Single-residue changes in a nanobody designed against acyl carrier protein

Target, acyl carrier protein from Alteromonadales: MPAQQTLIEAFAVALEIEPQEVVDSLTYSEHPKWDSTAHMILVAQLEADFDVMFEIDDIIDMSSVKKAKEILTKYQPSLSFDG

Starting nanobody (numbered sequentially, not by an antibody scheme): QVQLVESGGGLVQAGGSLRLSCAVSGRTDSVSLAGWFRQAPGKEREFVATILWSADLTLYADSVKGRFTISRDTAKNMVFLQMNSLKIEDTALYYCAVSLSRRVSLNKILEDFAYWGQGTQVTVSS

The predicted pose of the binder on its target:
Amino acid sequence: MPAQQTLIEAFAVALEIEPQEVVDSLTYSEHPKWDSTAHMILVAQLEADFDVMFEIDDIIDMSSVKKAKEILTKYQPSLSFDG
Amino acid sequence: QVQLVESGGGLVQAGGSLRLSCAVSGRTDSVSLAGWFRQAPGKEREFVATILWSADLTLYADSVKGRFTISRDTAKNMVFLQMNSLKIEDTALYYCAVSLSRRVSLNKILEDFAYWGQGTQVTVSS
């Protein structure tokens, strides 16, 4: 539960969107508020909230909420996003 | 080894514009992140802007958002900072910097950078 809530809040704050918009299918290419600068703000927020340092390729590949969960689980395998 | 040389600094009136350039040479195929920092007399060095080398993803300090634009030309190994609507408080020595690390800490951005230029002075007058 805490990981799902933490991720939703990070997306909502960084993209300046409502928490209910933060669903697995939300993608960089389809949401107008998910632009280059918002993406980097999001990455910085996730690094702080989950205490991780992303590899460059993971930053570039984080193109959806679902992908973000998959990437975070790579760094912290015990994470659960059952929400 | 990477070498960085900044240019484009100078004296400019408040409200004016200036474009900084940074030539990156050496092992440029390993650059992951490029950035600009600045240091005013008596102050700590502060973050200005950063860009991922392999993707056009950027981050700015709040104090420069909407006025400054970082860019890079990966074919020419150049980093740029376009500075518009300059203010007296933008007066500082501006440093170009790069990281060769595969991992980055965007929430502690200063710690990512191991290679620095000598700096180029920007002086904004009223």
């Amino acid at each position: 539960m805490p990981a799902q809530q933490t991720l939703i809040e990070a997306f909502a704050v960084a993209l300046e969107i409502e928490p209910q918009e933060v669903v697995d299918s939300l993608t960089y290419s389809e949401h107008p508020k998910w632009d280059s600068t918002a993406h980097m703000i999001l990455v910085a927020q996730l690094e702080a909230d989950f205490d991780v340092m992303f590899e460059i390729d993971d930053i570039i590949d984080m193109s959806s909420v679902k992908k973000a969960k998959e990437i975070l689980t790579k760094y912290q395998p015990s994470l659960s996003f059952d929400g | 080894q990477v070498q960085l040389v900044e240019s484009g600094g100078g004296l400019v009136q408040a409200g004016g514009s200036l474009r900084l350039s940074c030539a990156v040479s050496g092992r440029t195929d390993s650059v992951s992140l490029a950035g600009w920092f600045r240091q005013a007399p008596g102050k700590e060095r502060e973050f200005v802007a950063t860009i991922l080398w392999s993707a056009d993803l950027t981050l700015y300090a709040d104090s420069v958002k909407g006025r400054f634009t970082i860019s890079r030309d990966t074919a020419k190994n150049m980093v740029f900072l376009q500075m518009n609507s300059l203010k007296i408080e933008d007066t500082a020595l501006y440093y170009c910097a790069v990281s060769l690390s595969r991992r980055v800490s965007l929430n502690k951005i200063l710690e990512d950078f191991a290679y620095w230029g000598q700096g180029t002075q920007v002086t904004v007058s009223s």

None of these binders was made or assayed, and all structures and effects on binding are computed predictions.

1. The change p.Val104Thr altered a CDR3 valine that lay against target Ile56 and shared a backbone hydrogen bond with target Phe54. It gave a predicted loss of binding, and the starting design remained the running best. Thr104 kept both contacts, touched target Ile59 and hydrogen-bonded to target Glu47. The new bond probably did not repay the cost of burying a hydroxyl beside two isoleucines.

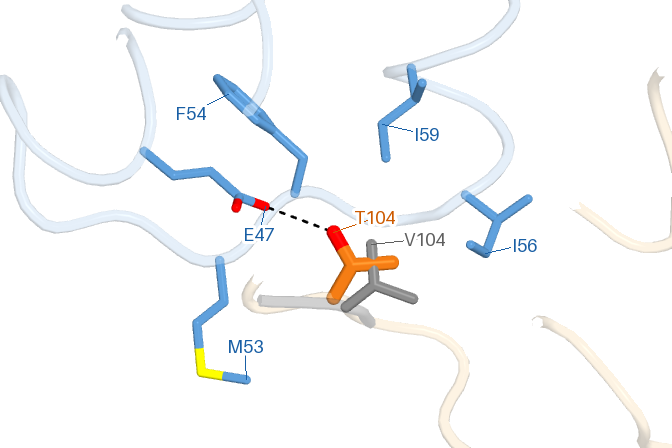
Close-up of p.Val104Thr, with the old side chain in gray, the new one in orange, and target Glu47, Met53, Phe54, Ile56 and Ile59 in blue. In every panel, a dashed line is a polar contact in that particular model; only those that persist from model to model count as bonds in the text.

2. In CDR3, p.Arg103Lys replaced an arginine that ran along target Met53, Phe54 and Glu55 and formed a salt bridge with the glutamate. Predicted binding was essentially unchanged, and the mutant was not kept. Lys103 touched only Glu55, but elsewhere binder Arg102 paired with target Asp57, binder Val104 reached target Ile59, and binder Asn107 bonded to the backbone of target Ala44. These additions may have offset the missing contacts.

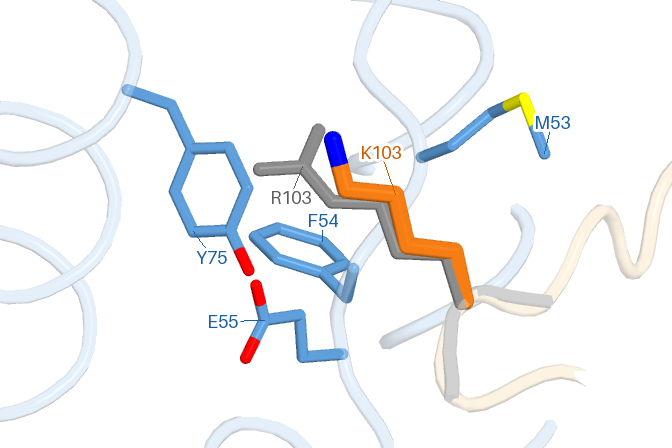
The p.Arg103Lys change beside target Met53, Phe54, Glu55 and Tyr75.

3. With p.Arg103Met, the same salt-bridging arginine gave way to an uncharged side chain. Neither a gain nor a loss was predicted, so arginine stayed. Met103 still lay along target Met53, Phe54 and Glu55, while binder Arg102 and Val104 again picked up target Asp57 and Ile59, respectively. The charge at position 103 thus appeared dispensable, perhaps because the neighboring arginine could supply another salt bridge.

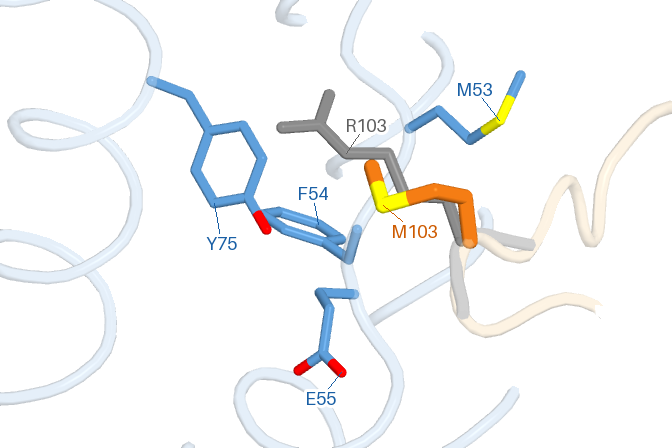
The p.Arg103Met change beside target Met53, Phe54, Glu55 and Tyr75.

4. The p.Ser105Thr mutant added a methyl group to a CDR3 serine that rested against target Met53. A large predicted loss followed, and the change was dropped. The nanobody could no longer be placed reliably on the target. Since threonine retains the hydroxyl, the likely problem was a lack of room for its branched β-carbon.

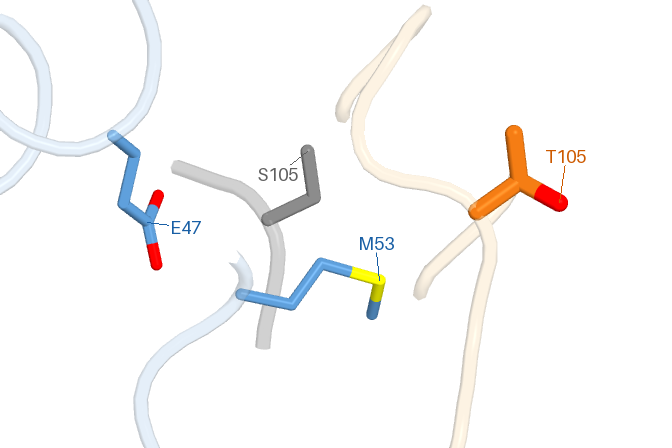
The p.Ser105Thr mutant overlaid on the earlier design's pose, with target Glu47 and Met53.

5. The same serine beside target Met53 was exchanged in p.Ser105Pro. The predicted loss was again large, and serine was retained. No dependable binding arrangement emerged. Proline removes the backbone NH and restricts backbone angles, so it may have distorted the loop or crowded the site.

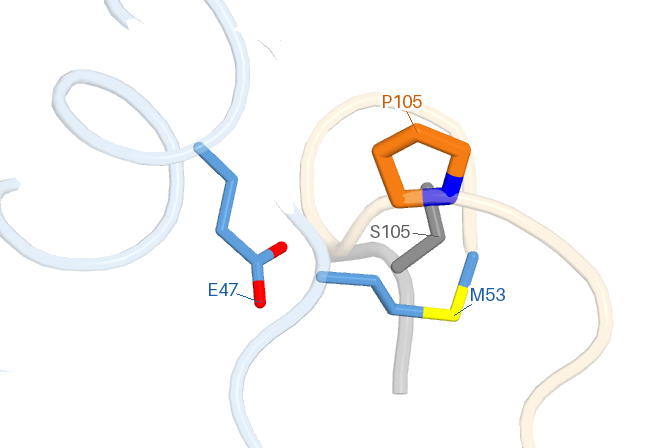
Close-up of p.Ser105Pro with target Glu47 and Met53.

6. In CDR2, p.Leu52Arg replaced a leucine seated among target Met40, Ile56 and Ile59. This mutant was discarded after a large predicted loss. Its position on the target was too uncertain for contacts to be assigned. A long, charged side chain was presumably a poor match for a hydrophobic patch, where it would shed water without finding a partner.

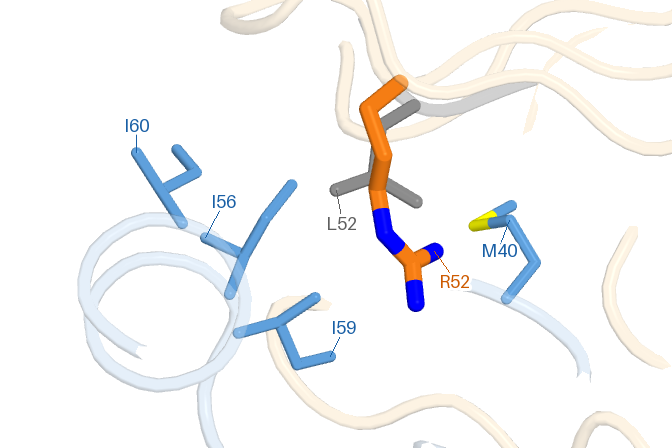
Close-up of p.Leu52Arg with target Met40, Ile56, Ile59 and Ile60.

7. The change p.Leu52Ile swapped that leucine, in contact with target Met40, Ile56 and Ile59, for its isomer. It produced a predicted gain and became the running best. Ile52 kept those partners and added target Ile60. Binder Leu33 also met target Ile56, and binder Asn107 settled against target Ala44 and bonded to its backbone. Isoleucine probably fitted the patch more closely while preserving its nonpolar character.

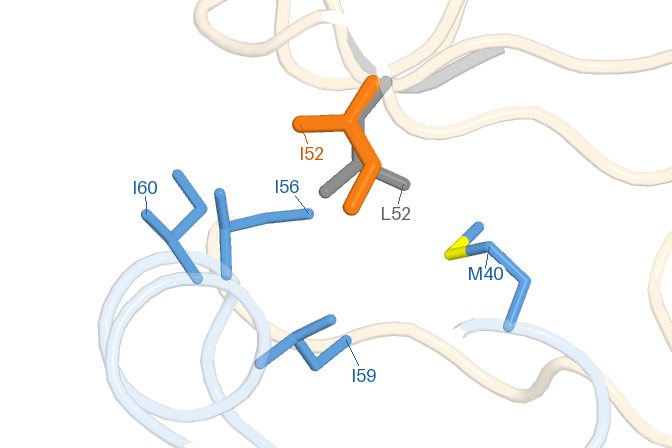
Close-up of p.Leu52Ile with target Met40, Ile56, Ile59 and Ile60.

8. On the Ile52 background, p.Leu59Ile made the same swap at a CDR2 leucine that touched target Met40. The result was a large predicted loss, and leucine was kept. The new isoleucine still touched Met40, although binder Ile52 lost target Ile60. Branching nearer the backbone may have shifted the loop, but the contacts did not account for the size of the effect.

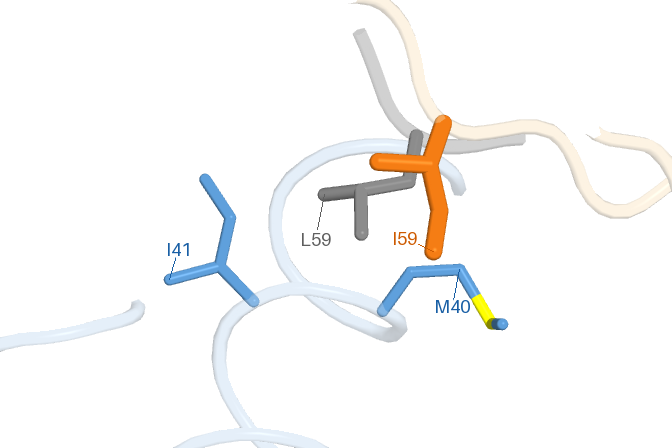
The binder change p.Leu59Ile beside target Met40 and Ile41.

9. In CDR1, p.Leu33Val shortened a side chain that leaned on target Ile56. A loss was predicted, leaving the running best in place. Val33 only grazed Ile56, binder Ser32 lost contact with it, and binder Ile52 parted from target Ile60. A new salt bridge between binder Arg102 and target Asp57 apparently could not make up for the looser hydrophobic packing.

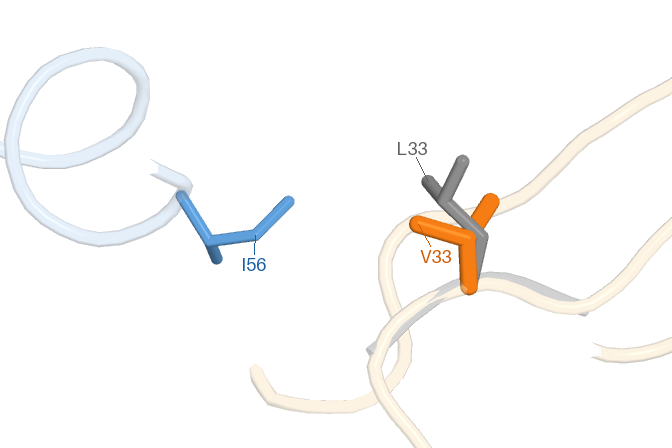
Close-up of p.Leu33Val with target Ile56.

10. The p.Ala55Leu mutant enlarged a CDR2 alanine that sat against target Ile60. It showed a predicted loss and was set aside. Leu55 still met Ile60, and binder Val104 gained target Ile59, but binder Ile52 lost target Ile60 and binder Arg103 lost target Phe54. The added bulk may have held neighboring residues away from the surface.

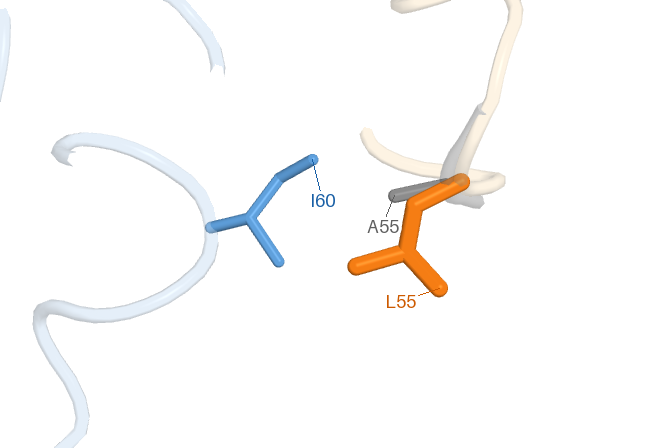
Close-up of p.Ala55Leu with target Ile60.

11. The change p.Ser105Ile replaced the CDR3 serine, which in the running best hydrogen-bonded to target Glu47. Serine stayed, as the mutant incurred a large predicted loss. The modelled complex had no well-defined arrangement. Isoleucine lacks the hydroxyl and shares threonine's β-branch, consistent with a site that accommodates only a small side chain.

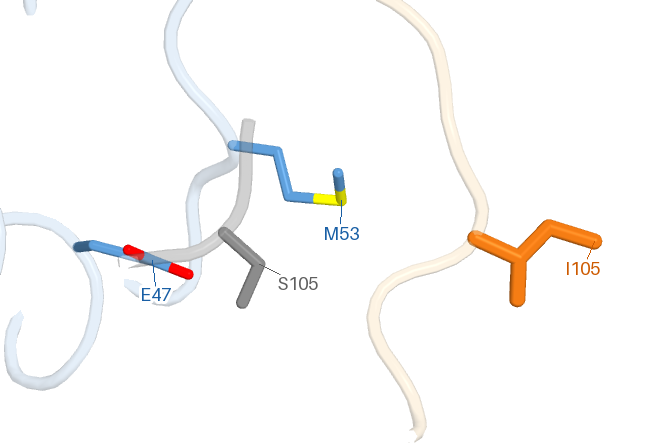
The p.Ser105Ile mutant overlaid on the earlier design's pose, with target Glu47 and Met53.

12. In CDR1, p.Ser32Arg put a long, basic residue in place of a serine touching target Ile56. Predicted binding stayed about level, and the change was not adopted. Arg32 merely brushed target Ile56 and Asp57, forming no salt bridge. Binder Leu59 gained target Ile41 while binder Leu33 lost target Ile56, possibly an even trade.

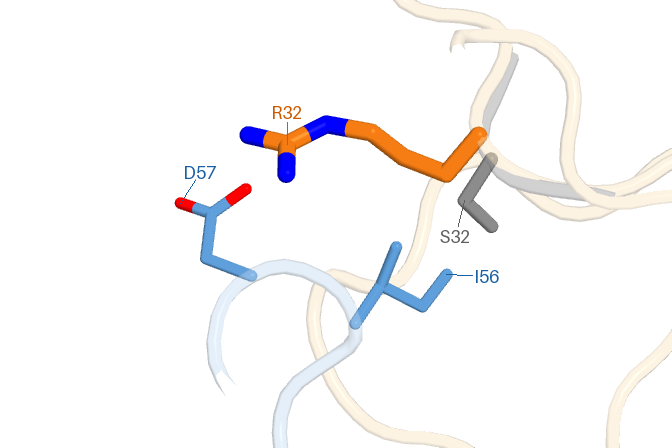
The p.Ser32Arg change beside target Ile56 and Asp57.

13. The p.Leu57Asp mutant altered a CDR2 leucine that spanned target Ser36, His39, Met40 and Ile60. There was a large predicted loss, and the running best stood. No trustworthy complex was obtained. Aspartate probably removed useful nonpolar surface while pressing a negative charge against an already acidic protein.

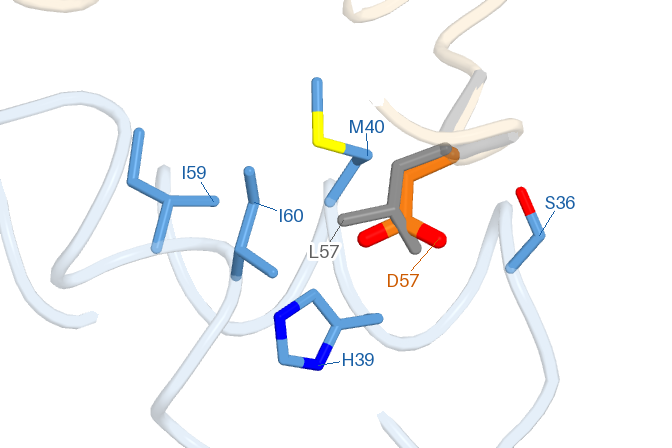
The p.Leu57Asp mutant overlaid on the earlier design's pose, with target Ser36, His39, Met40, Ile59 and Ile60.

14. In CDR3, p.Asp112Asn neutralized an aspartate that had no persistent contact with the target. A gain was predicted, and this mutant, carrying both Ile52 and Asn112, became the running best. Asn112 likewise had no stable target partner, and the only added contact was between binder Arg103 and target Tyr75. The contacts offered little explanation, though reduced repulsion from the acidic target or a subtle shift of CDR3 may have contributed.

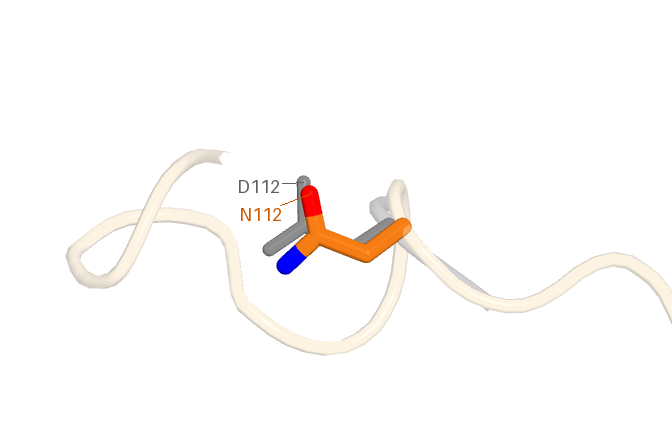
Close-up of p.Asp112Asn, with no target residue near enough to be drawn.

15. The change p.Ser105Gly removed the CDR3 side chain that now both bonded to target Glu47 and touched target Met53. It led to a predicted loss and was not carried forward. Gly105 scarcely reached either residue. Binder Asn107 lost its hydrogen bonds to target Ala44 and Glu47, and binder Leu33 lost target Ile56, although binder Arg103, Val104 and Asn107 gained target Met53, Ile59 and Ala48, respectively. Glycine cost less than threonine, proline or isoleucine had, suggesting that it fitted the space but lacked serine's ability to organize the hydrogen bonds around Glu47.

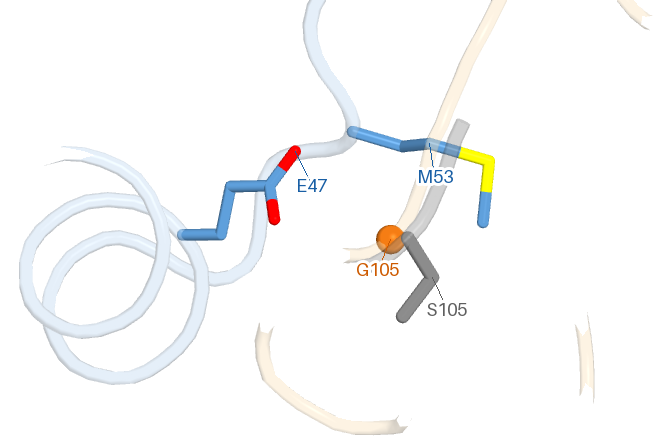
Close-up of p.Ser105Gly with target Glu47 and Met53.

16. The p.Leu106Ile mutant reshaped a CDR3 leucine that covered target Met40, Val43 and Ala44 and bonded through its backbone to target Glu47. The prediction showed no appreciable change, and leucine remained. Ile106 kept all of these except Met40. Binder Arg103 lost its salt bridge to target Glu55, and binder Asn107 its hydrogen bond to target Glu47. Nonpolar cover of Val43 and Ala44, together with the backbone bond, seemed to suffice.

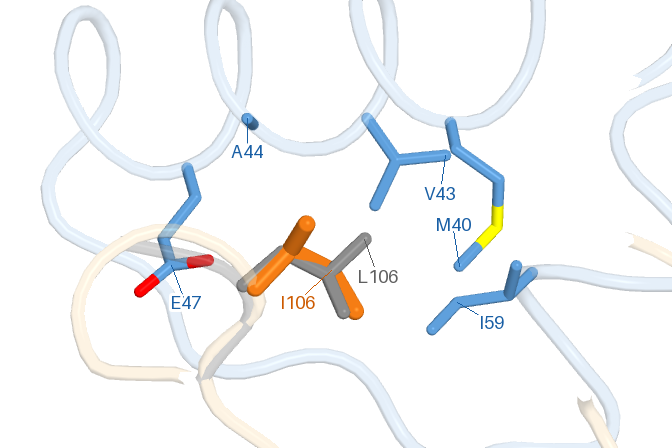
The p.Leu106Ile change among target Met40, Val43, Ala44, Glu47 and Ile59.

17. With p.Leu106Asn, the same leucine on target Met40, Val43 and Ala44 became a polar residue of similar size. A large predicted loss ruled the mutant out. Its binding position could not be established. Given that isoleucine was tolerated, this face of the target helix probably required hydrophobicity more than an exact shape.

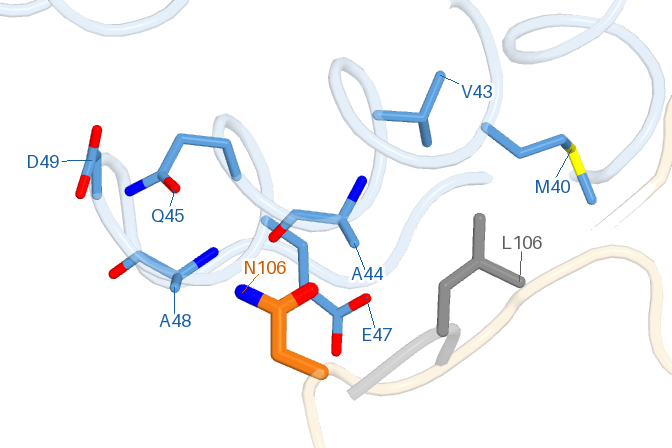
The p.Leu106Asn mutant overlaid on the earlier design's pose, with target residues including Met40, Val43, Ala44 and Glu47.

18. In CDR1, p.Ser32Leu replaced the serine next to target Ile56 with a larger nonpolar residue. The predicted effect was roughly neutral, and serine was kept. Leu32 made only glancing contact with Ile56, binder Leu33 lost its contact there, and binder Arg103 exchanged target Phe54 for Met53. As with arginine, the extra length appeared to find little surface to engage.

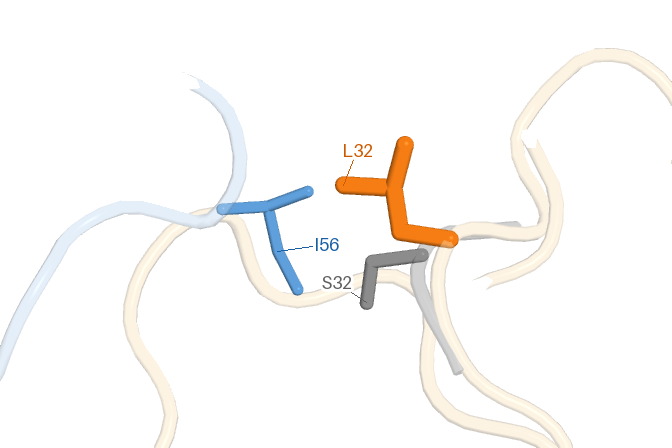
Close-up of p.Ser32Leu with target Ile56.

19. The change p.Leu57Val shortened the CDR2 leucine, which in the running best touched target Tyr28, Ser36, His39, Met40 and Ile60. It brought a predicted loss and was not retained. Val57 reached only Met40, and binder Asp56 lost its backbone hydrogen bond to target Ser36. Together with the larger loss for aspartate, this suggested that the position needed both hydrophobicity and reach.

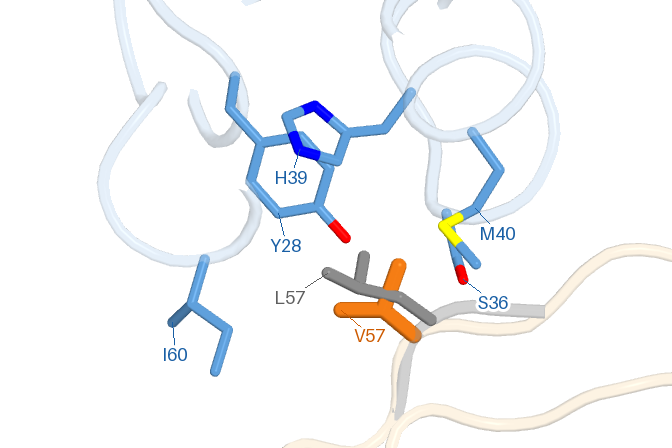
The p.Leu57Val change among target Tyr28, Ser36, His39, Met40 and Ile60.

The best design overall carried p.Leu52Ile and p.Asp112Asn. It showed a large predicted gain over the starting nanobody, and its interface was modelled with confidence.

Final nanobody: QVQLVESGGGLVQAGGSLRLSCAVSGRTDSVSLAGWFRQAPGKEREFVATIIWSADLTLYADSVKGRFTISRDTAKNMVFLQMNSLKIEDTALYYCAVSLSRRVSLNKILENFAYWGQGTQVTVSS

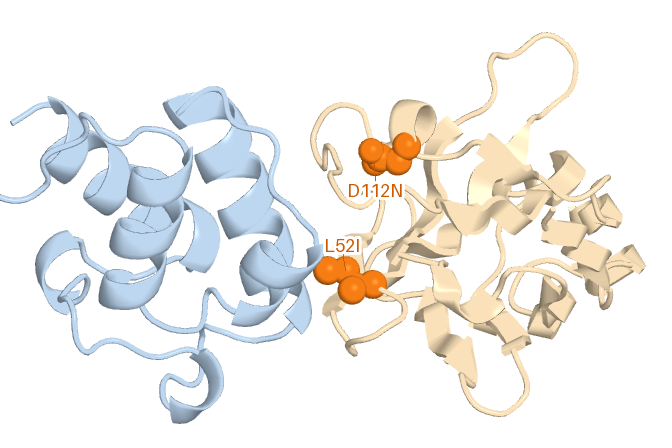
The whole final complex, with the target in pale blue, the binder in pale orange, and the changed side chains Ile52 and Asn112 as orange spheres.

Taken together, the predictions favored closely fitted aliphatic side chains over the target patch formed by Met40, Ile56, Ile59 and Ile60. On the binder, this meant isoleucine at 52, leucine at 33, 57 and 59, and a small alanine at 55. Charge at 52 or 57, shortening at 33 or 57, and added bulk at 55 were all disfavored. Shape preferences were local, since the leucine-to-isoleucine swap gave a predicted gain at 52, a large loss at 59 and little change at 106. Beside this patch, binder Asp56 and Thr58 hydrogen-bonded to target Ser36, and Thr58 also to target Thr37, though neither binder residue was varied.

In CDR3, the modelled interface rested on backbone hydrogen bonds from binder Arg102, Val104 and Leu106 to target Ile56, Phe54 and Glu47, respectively, with binder Ser105 and Asn107 also bonding to Glu47. Here the predictions favored nonpolar valine at 104, serine at 105, and leucine or isoleucine at 106. They argued against polar replacements at 104 or 106, and against β-branched residues, proline and, less strongly, glycine at 105. Binder positions 32 and 103 tolerated the replacements tried without benefiting from them, while at 112, outside the contact surface, neutral asparagine was preferred to aspartate.